Shaping a minibinder for a Bet v I family protein

A proline near the start of a long helix is the landmark of this binding site. It belongs to the target, a Bet v I/Major latex protein domain-containing protein from the PACMAD clade of grasses, and several side chains of a 63-residue minibinder gather around its ring. All structures and binding effects described here are computed, and would need experiments to confirm them.

Target sequence: MHSIDPFTGNPSQPPTATVESAKMKASKSHELVTDVTASELWKIYSTLRLEELARQLLPQVLQKLTVICGDGGVGTVIQVTVLTPGNSNPVTYKQEFVKIDNKNYIRELTPIEGDFLNLGFTKYVTRFEIIRKGPKSLLIKSSVVYEFDDGRPELEAAASTTPLALAARAIVKYVKEQKATETSS

Starting binder: SLKAAIKFVEKLDAKYAKYIEELTDTDDTDLEDVEDDPELSFFVGAFLFGPQAGFKYIAKNLN

Predicted starting complex, target first:
């Protein structure tokens, strides 16, 4: 006879036979094709300009960006304050820049402190990459690379590139608008 | 609850991922539509650099 215990749930089976925690390892990516140059994009994507532009484009949500340490290079830690709709208690979180590869146009950042561990992720890396496809054609590839215990398959839905994709489109639009303003038609 | 927050985010993500794919077929990439949608604007801003801020807010206010 099985009874449901309201505070323990119904744990069913012994741990899997897999060694050292059975982990789900995956990634998701979004690619945006554009004719903006790699140099123009990399000046934004490799620096704090990326985060400042995101804040400028979403001021009702990204209330504050603070550099805790570093100068924008690897090891830089930023604190982001997100203003919540209808609530005066903002939420903060920290990100660390863990890779900036100027040769290959790769930037990676990851949340620090225990907040992503409280969700159940054991790894969560945001990766931006600029890929040349032709003389006037390049991709902005935005990825999330993550790991979590395979007993938590619901966490797959918490990994999303949708915000990165919208940010990439906004950045391309911003760059094109700046070029149009500087150029006499 | 966290499970409820994850399902809520999953639905938002699926909805707006399809919206974004549709945008590539038009000349008007209008981020102003995002700014005028409070739910989408929150999703983008709170999840831009990782899920923790968004889930902390949703778990706190979702009931």

That proline is P163. Each variant makes one mutation in the working design, meaning the best binder so far, beginning with the starting sequence.

Is the binder weaker or stronger with D13Y? Much weaker, by prediction. In the binder's first helix, D13 hydrogen-bonds to the target's S160 and T162. With tyrosine there, the binder cannot be placed reliably on the target. A short carboxylate suits these small polar partners, and a bulky ring probably cannot reproduce its geometry.

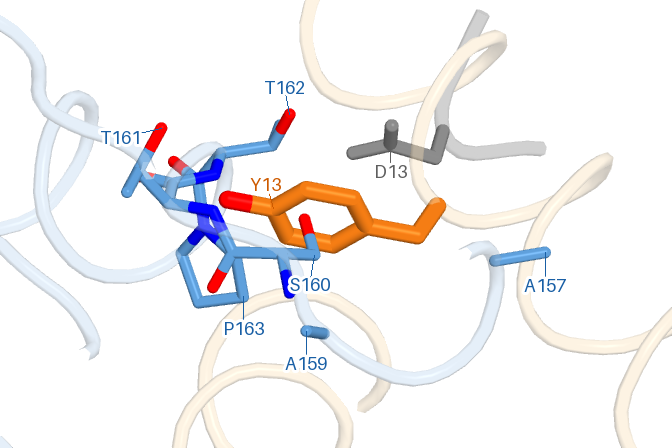
D13Y is overlaid on the earlier pose near target S160, T162 and P163, with the old side chain gray, the new one orange and target residues blue. Here and below, any dashes link polar atoms that lie close in one sampled model; some don't hold up in repeat predictions, and the text doesn't count them.

What does F43L do to affinity for the target? It lowers the predicted affinity. F43, in the binder's third helix, lies against target T162 and P163, while the leucine variant has no dependable bound arrangement. Leucine is still hydrophobic, so the loss suggests that a flat aromatic face matters beside the proline ring.

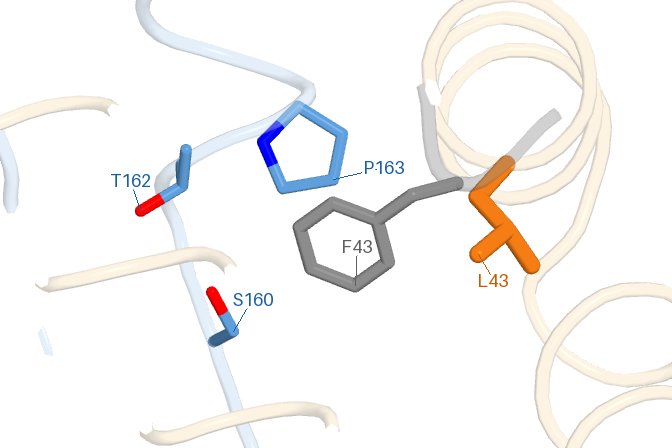
F43L is shown with target S160, T162 and P163.

Is there any binding penalty from F49K? Yes, a large one is predicted. From a binder loop, F49 nestles among target E51, Y93, Q95 and L109, and its backbone hydrogen-bonds to Q95. How the lysine variant would sit is uncertain. It likely pays for losing the ring and partly burying a charge, even with the target's acidic E51 nearby.

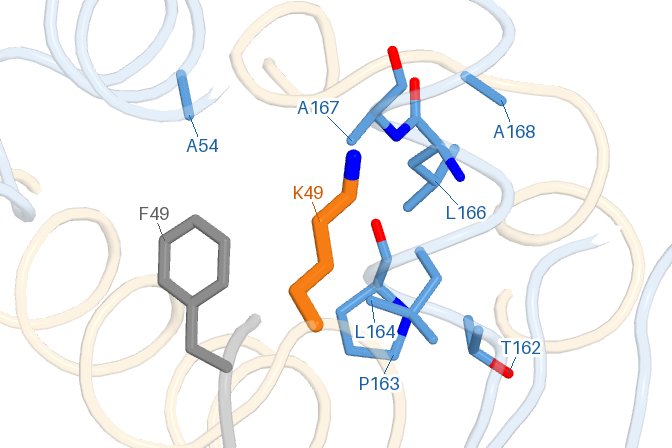
F49K is overlaid on the earlier pose, with target A54, P163, L164 and A167 among the residues drawn.

Does F47V make the binder weaker or stronger? Far weaker, as modelled. F47, in the binder's third helix, only grazes target P163, yet the valine variant has no trustworthy placement. So light a contact does not explain the loss. The ring may support the binder's own fold, and valine is also less comfortable in a helix.

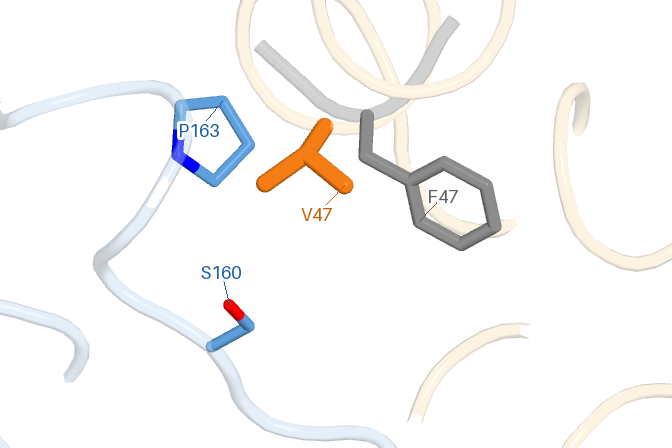
F47V appears beside target S160 and P163.

How does T26E affect affinity? It raises the computed affinity, and the mutation enters the working design. Position 26 lies in the loop after the binder's first helix. Neither threonine nor glutamate keeps a consistent contact with the target at this stage, so the contacts leave the gain unexplained.

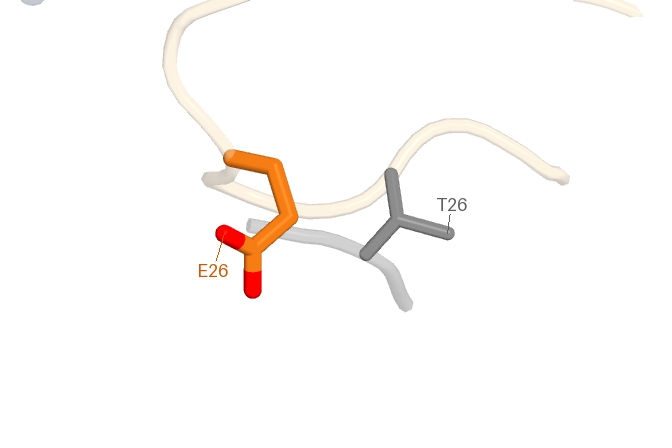
T26E is shown with the old binder laid onto the new pose and no target residue near enough to draw.

Does F55I cost any binding? No, it brings a predicted gain and is carried forward. In the binder's fourth helix, isoleucine meets target L119 and A158 just as phenylalanine does. Elsewhere, binder K3, I6 and P51 pick up target E154, A157 and A158 respectively, while binder K56 stops packing against target D115. The smaller hydrophobic side chain may let the neighboring surfaces settle closer.

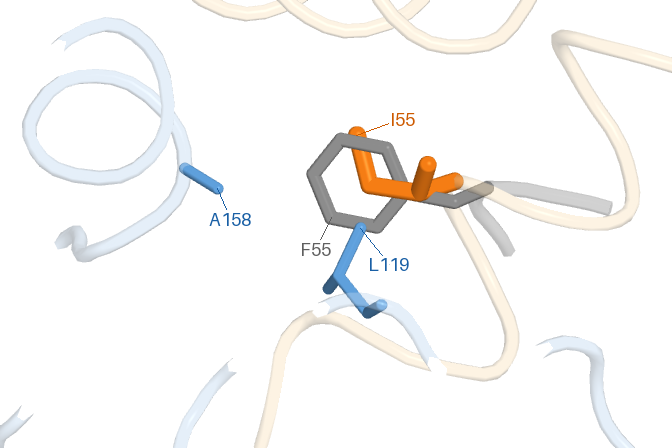
F55I is shown against target L119 and A158.

Weaker or stronger with T24G? Neither, by prediction, so the working design keeps threonine. In the binder's loop, T24 brushes target R169. In the variant, both G24 and E26 make backbone hydrogen bonds to that arginine, and binder D27 hydrogen-bonds to target T34. However, D27 also approaches the target's negative D35. That repulsion, or glycine's flexibility, may cancel the benefit.

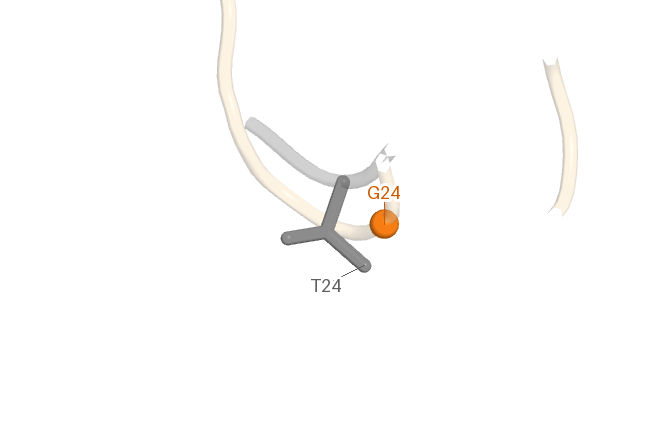
T24G is shown with no target residue within drawing distance.

What does F49K do to affinity now that T26E+F55I is in place? It sharply lowers the expected affinity again. Binder F49 still rests against target E51, Y93 and Q95, with its backbone bond to Q95, and lysine again leaves the bound position unresolved. The same result in both backgrounds suggests that this pocket is poorly suited to a flexible, charged side chain.

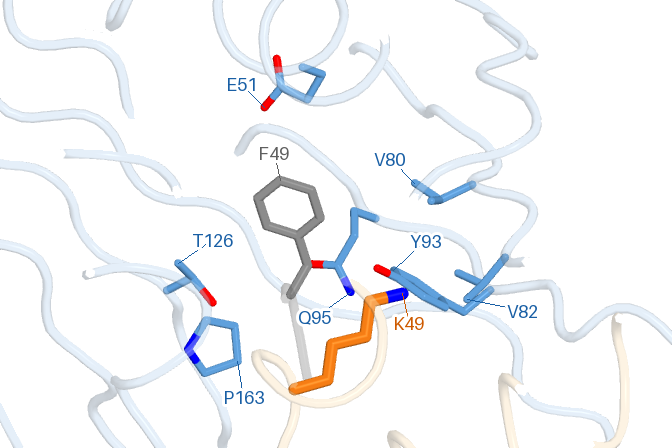
F49K is overlaid on the earlier pose amid target E51, V80, V82, Y93 and Q95.

Any penalty from D13A? Yes, binding is predicted to weaken. Alanine stays just within reach of target S160 and T162 but cannot make aspartate's hydrogen bonds. Along the same binder helix, K3 loses target E154 and I6 loses target A157. Both substitutions at position 13 point to the value of those bonds, with tyrosine's bulk perhaps adding a further cost.

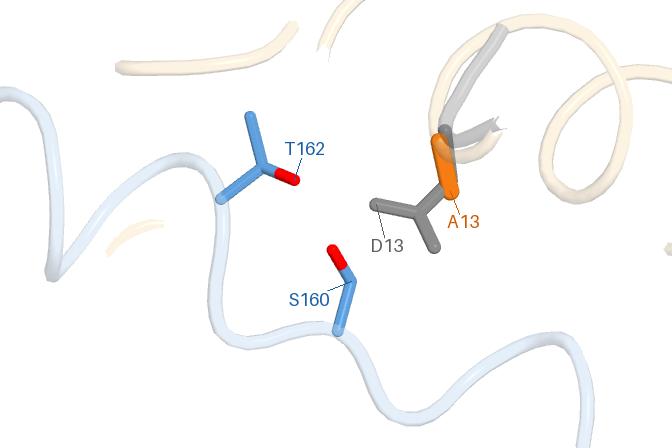
D13A is shown next to target S160 and T162.

Is the Q52V variant weaker or stronger? Weaker, in the calculation. Q52, in the binder's fourth helix, lies against target F116 and L119. Valine keeps both and adds target D115, while binder I6 loses target A157. An added contact need not help: a nonpolar group is plausibly a poorer neighbor for aspartate than glutamine's amide.

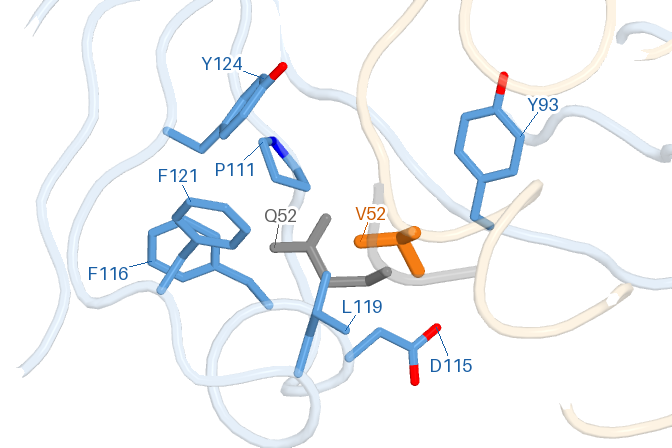
Q52V is shown with target residues including D115, F116 and L119.

What happens to affinity with E10K? It is predicted to stay about the same, and the mutation is not kept. Either side chain in the binder's first helix leans on target A157, although binder I6 loses that contact in the variant. Alanine presumably meets the carbon stem of both residues, making the charge at the tip unimportant.

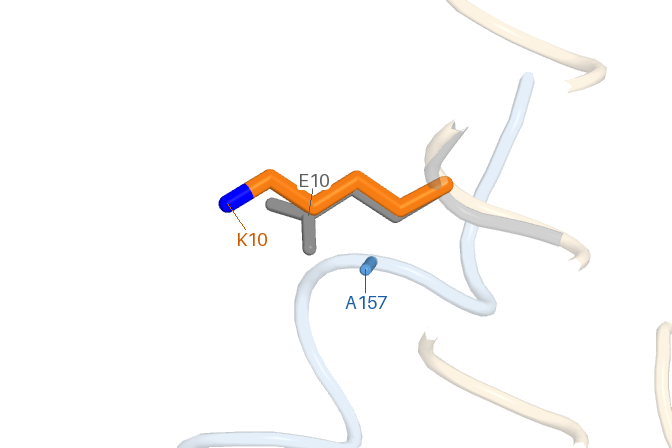
E10K appears beside target A157.

Does L31M carry a binding penalty? None is predicted, and no bonus either, so leucine stays. L31, in the binder's second helix, touches target A170. Methionine also reaches target L58, and binder T29 settles against target R169. These additions bring no clear gain, suggesting that either hydrophobic side chain serves here.

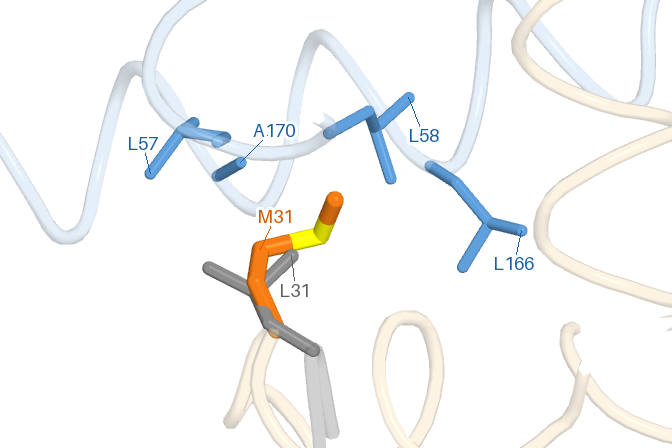
L31M is shown among target L57, L58, L166 and A170.

Does P51F weaken or strengthen binding? It greatly weakens predicted binding. P51, early in the binder's fourth helix, fits against target L119, F121, Y124 and A158. Phenylalanine keeps all but A158, while binder V34 gains target L58 and binder F49 gains target L50. The contacts alone hardly explain so large a drop. Proline's compact, rigid ring may set the local backbone shape where a larger ring causes strain.

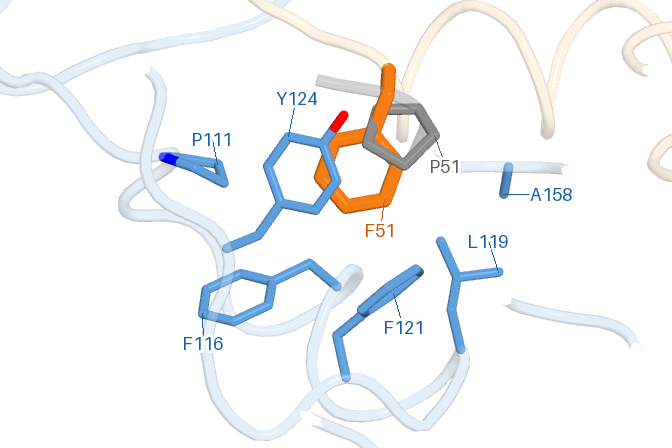
P51F is shown with target residues including L119, F121, Y124 and A158.

How does affinity respond to F42Y? The computed affinity falls steeply. F42, in the binder's third helix, rests on target T84 and P85, whereas tyrosine meets V82 and T84 and leaves P85. The only chemical addition is a hydroxyl, which may be hard to accommodate on this largely nonpolar surface and so push the ring off the proline.

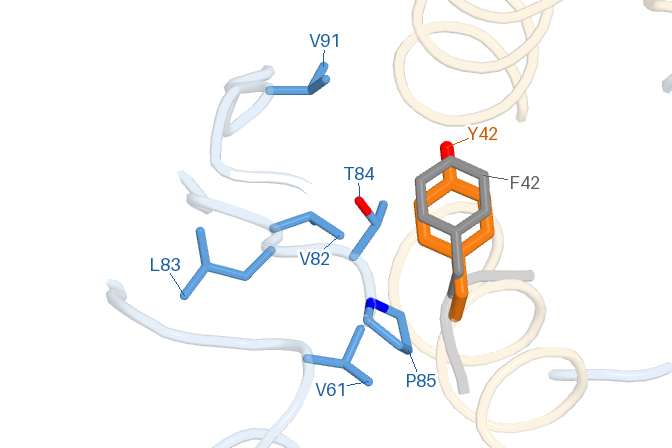
F42Y is shown with target residues including V82, T84 and P85.

Is there a cost to A46S? Yes, modelled binding is weaker. Alanine and serine at this position in the binder's third helix both make only glancing contact with target V82 and Y93, so the contacts offer no explanation. Serine may place a hydroxyl where it lacks a partner, or make the helix less stable.

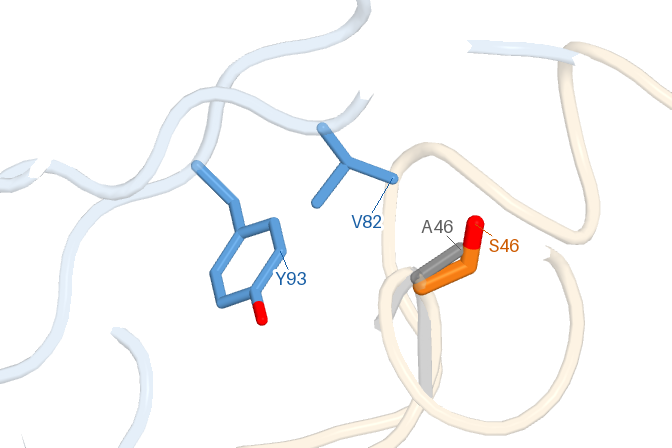
A46S appears near target V82 and Y93.

Weaker or stronger with T29L? Much stronger, by prediction, and it joins the working design. In the binder's loop, T29 only skims target R169. Leucine lies across target L166, R169 and A170 and makes a backbone hydrogen bond to K173. Binder D25 gains a backbone bond to target R169, and binder E26 reaches target L32 and T34, though binder L31 gives up A170. Leucine probably anchors the loop by covering a nonpolar stretch of helix that includes the arginine's stem.

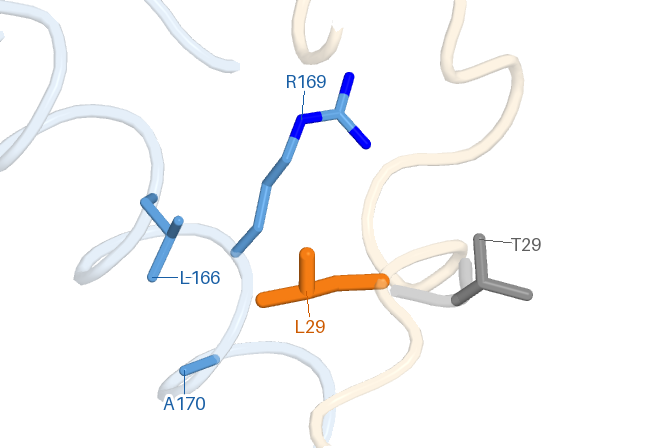
T29L is shown against target L166, R169 and A170.

What does Y16S do to affinity? It lowers the expected affinity. Y16, in the binder's first helix, has only slight contact with target T162. Serine sits more closely against it, and binder Y19 gains target L166, but binder L29 and V34 both lose L166, and I6 loses target A157. The tyrosine may brace the binder so that these other side chains line up.

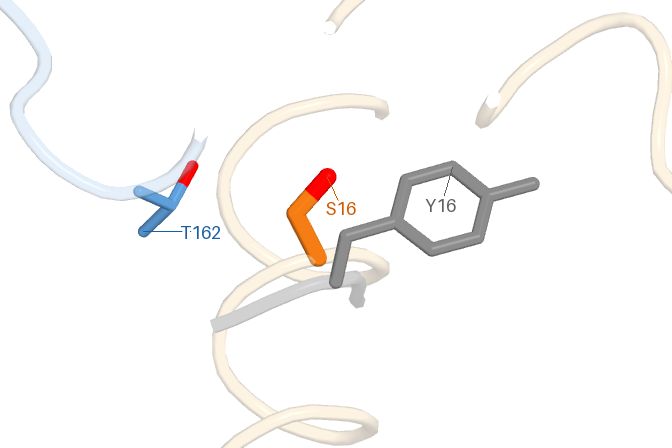
Y16S is shown beside target T162.

The best design overall carries T26E+T29L+F55I and is predicted to bind far more strongly than the starting binder, with a confidently modelled interface. In it, binder E26 forms a salt bridge with target K176, although it also lies near the like-charged target D35.

Final binder: SLKAAIKFVEKLDAKYAKYIEELTDEDDLDLEDVEDDPELSFFVGAFLFGPQAGIKYIAKNLN

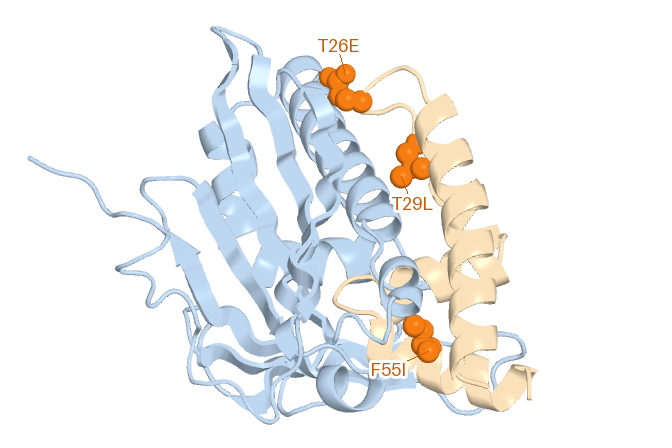
The whole final complex is shown with the target pale blue, the binder pale orange and the side chains that differ from the start as orange spheres.

So what does this target want from a binder? The predictions favor a central group of phenylalanines: F42 on target T84 and P85, F43 on target T162 and P163, and F49 in the pocket by target Y93 and Q95. They also favor a short hydrogen-bond acceptor, binder D13, facing target S160 and T162.

Around that center, they favor hydrophobic side chains of fitting size, with binder L29 across target L166, R169 and A170, and binder P51 and I55 against target L119 and A158. Glutamate is preferred to threonine at binder position 26, and glutamine to valine at 52, while positions 10, 24 and 31 tolerate the alternatives tried.

The predictions argue against lysine at binder position 49, large rings at 13 or 51, and added hydroxyls at 42 or 46. They also discourage shrinking the binder's Y16 or F47, even though both have little direct contact with the target.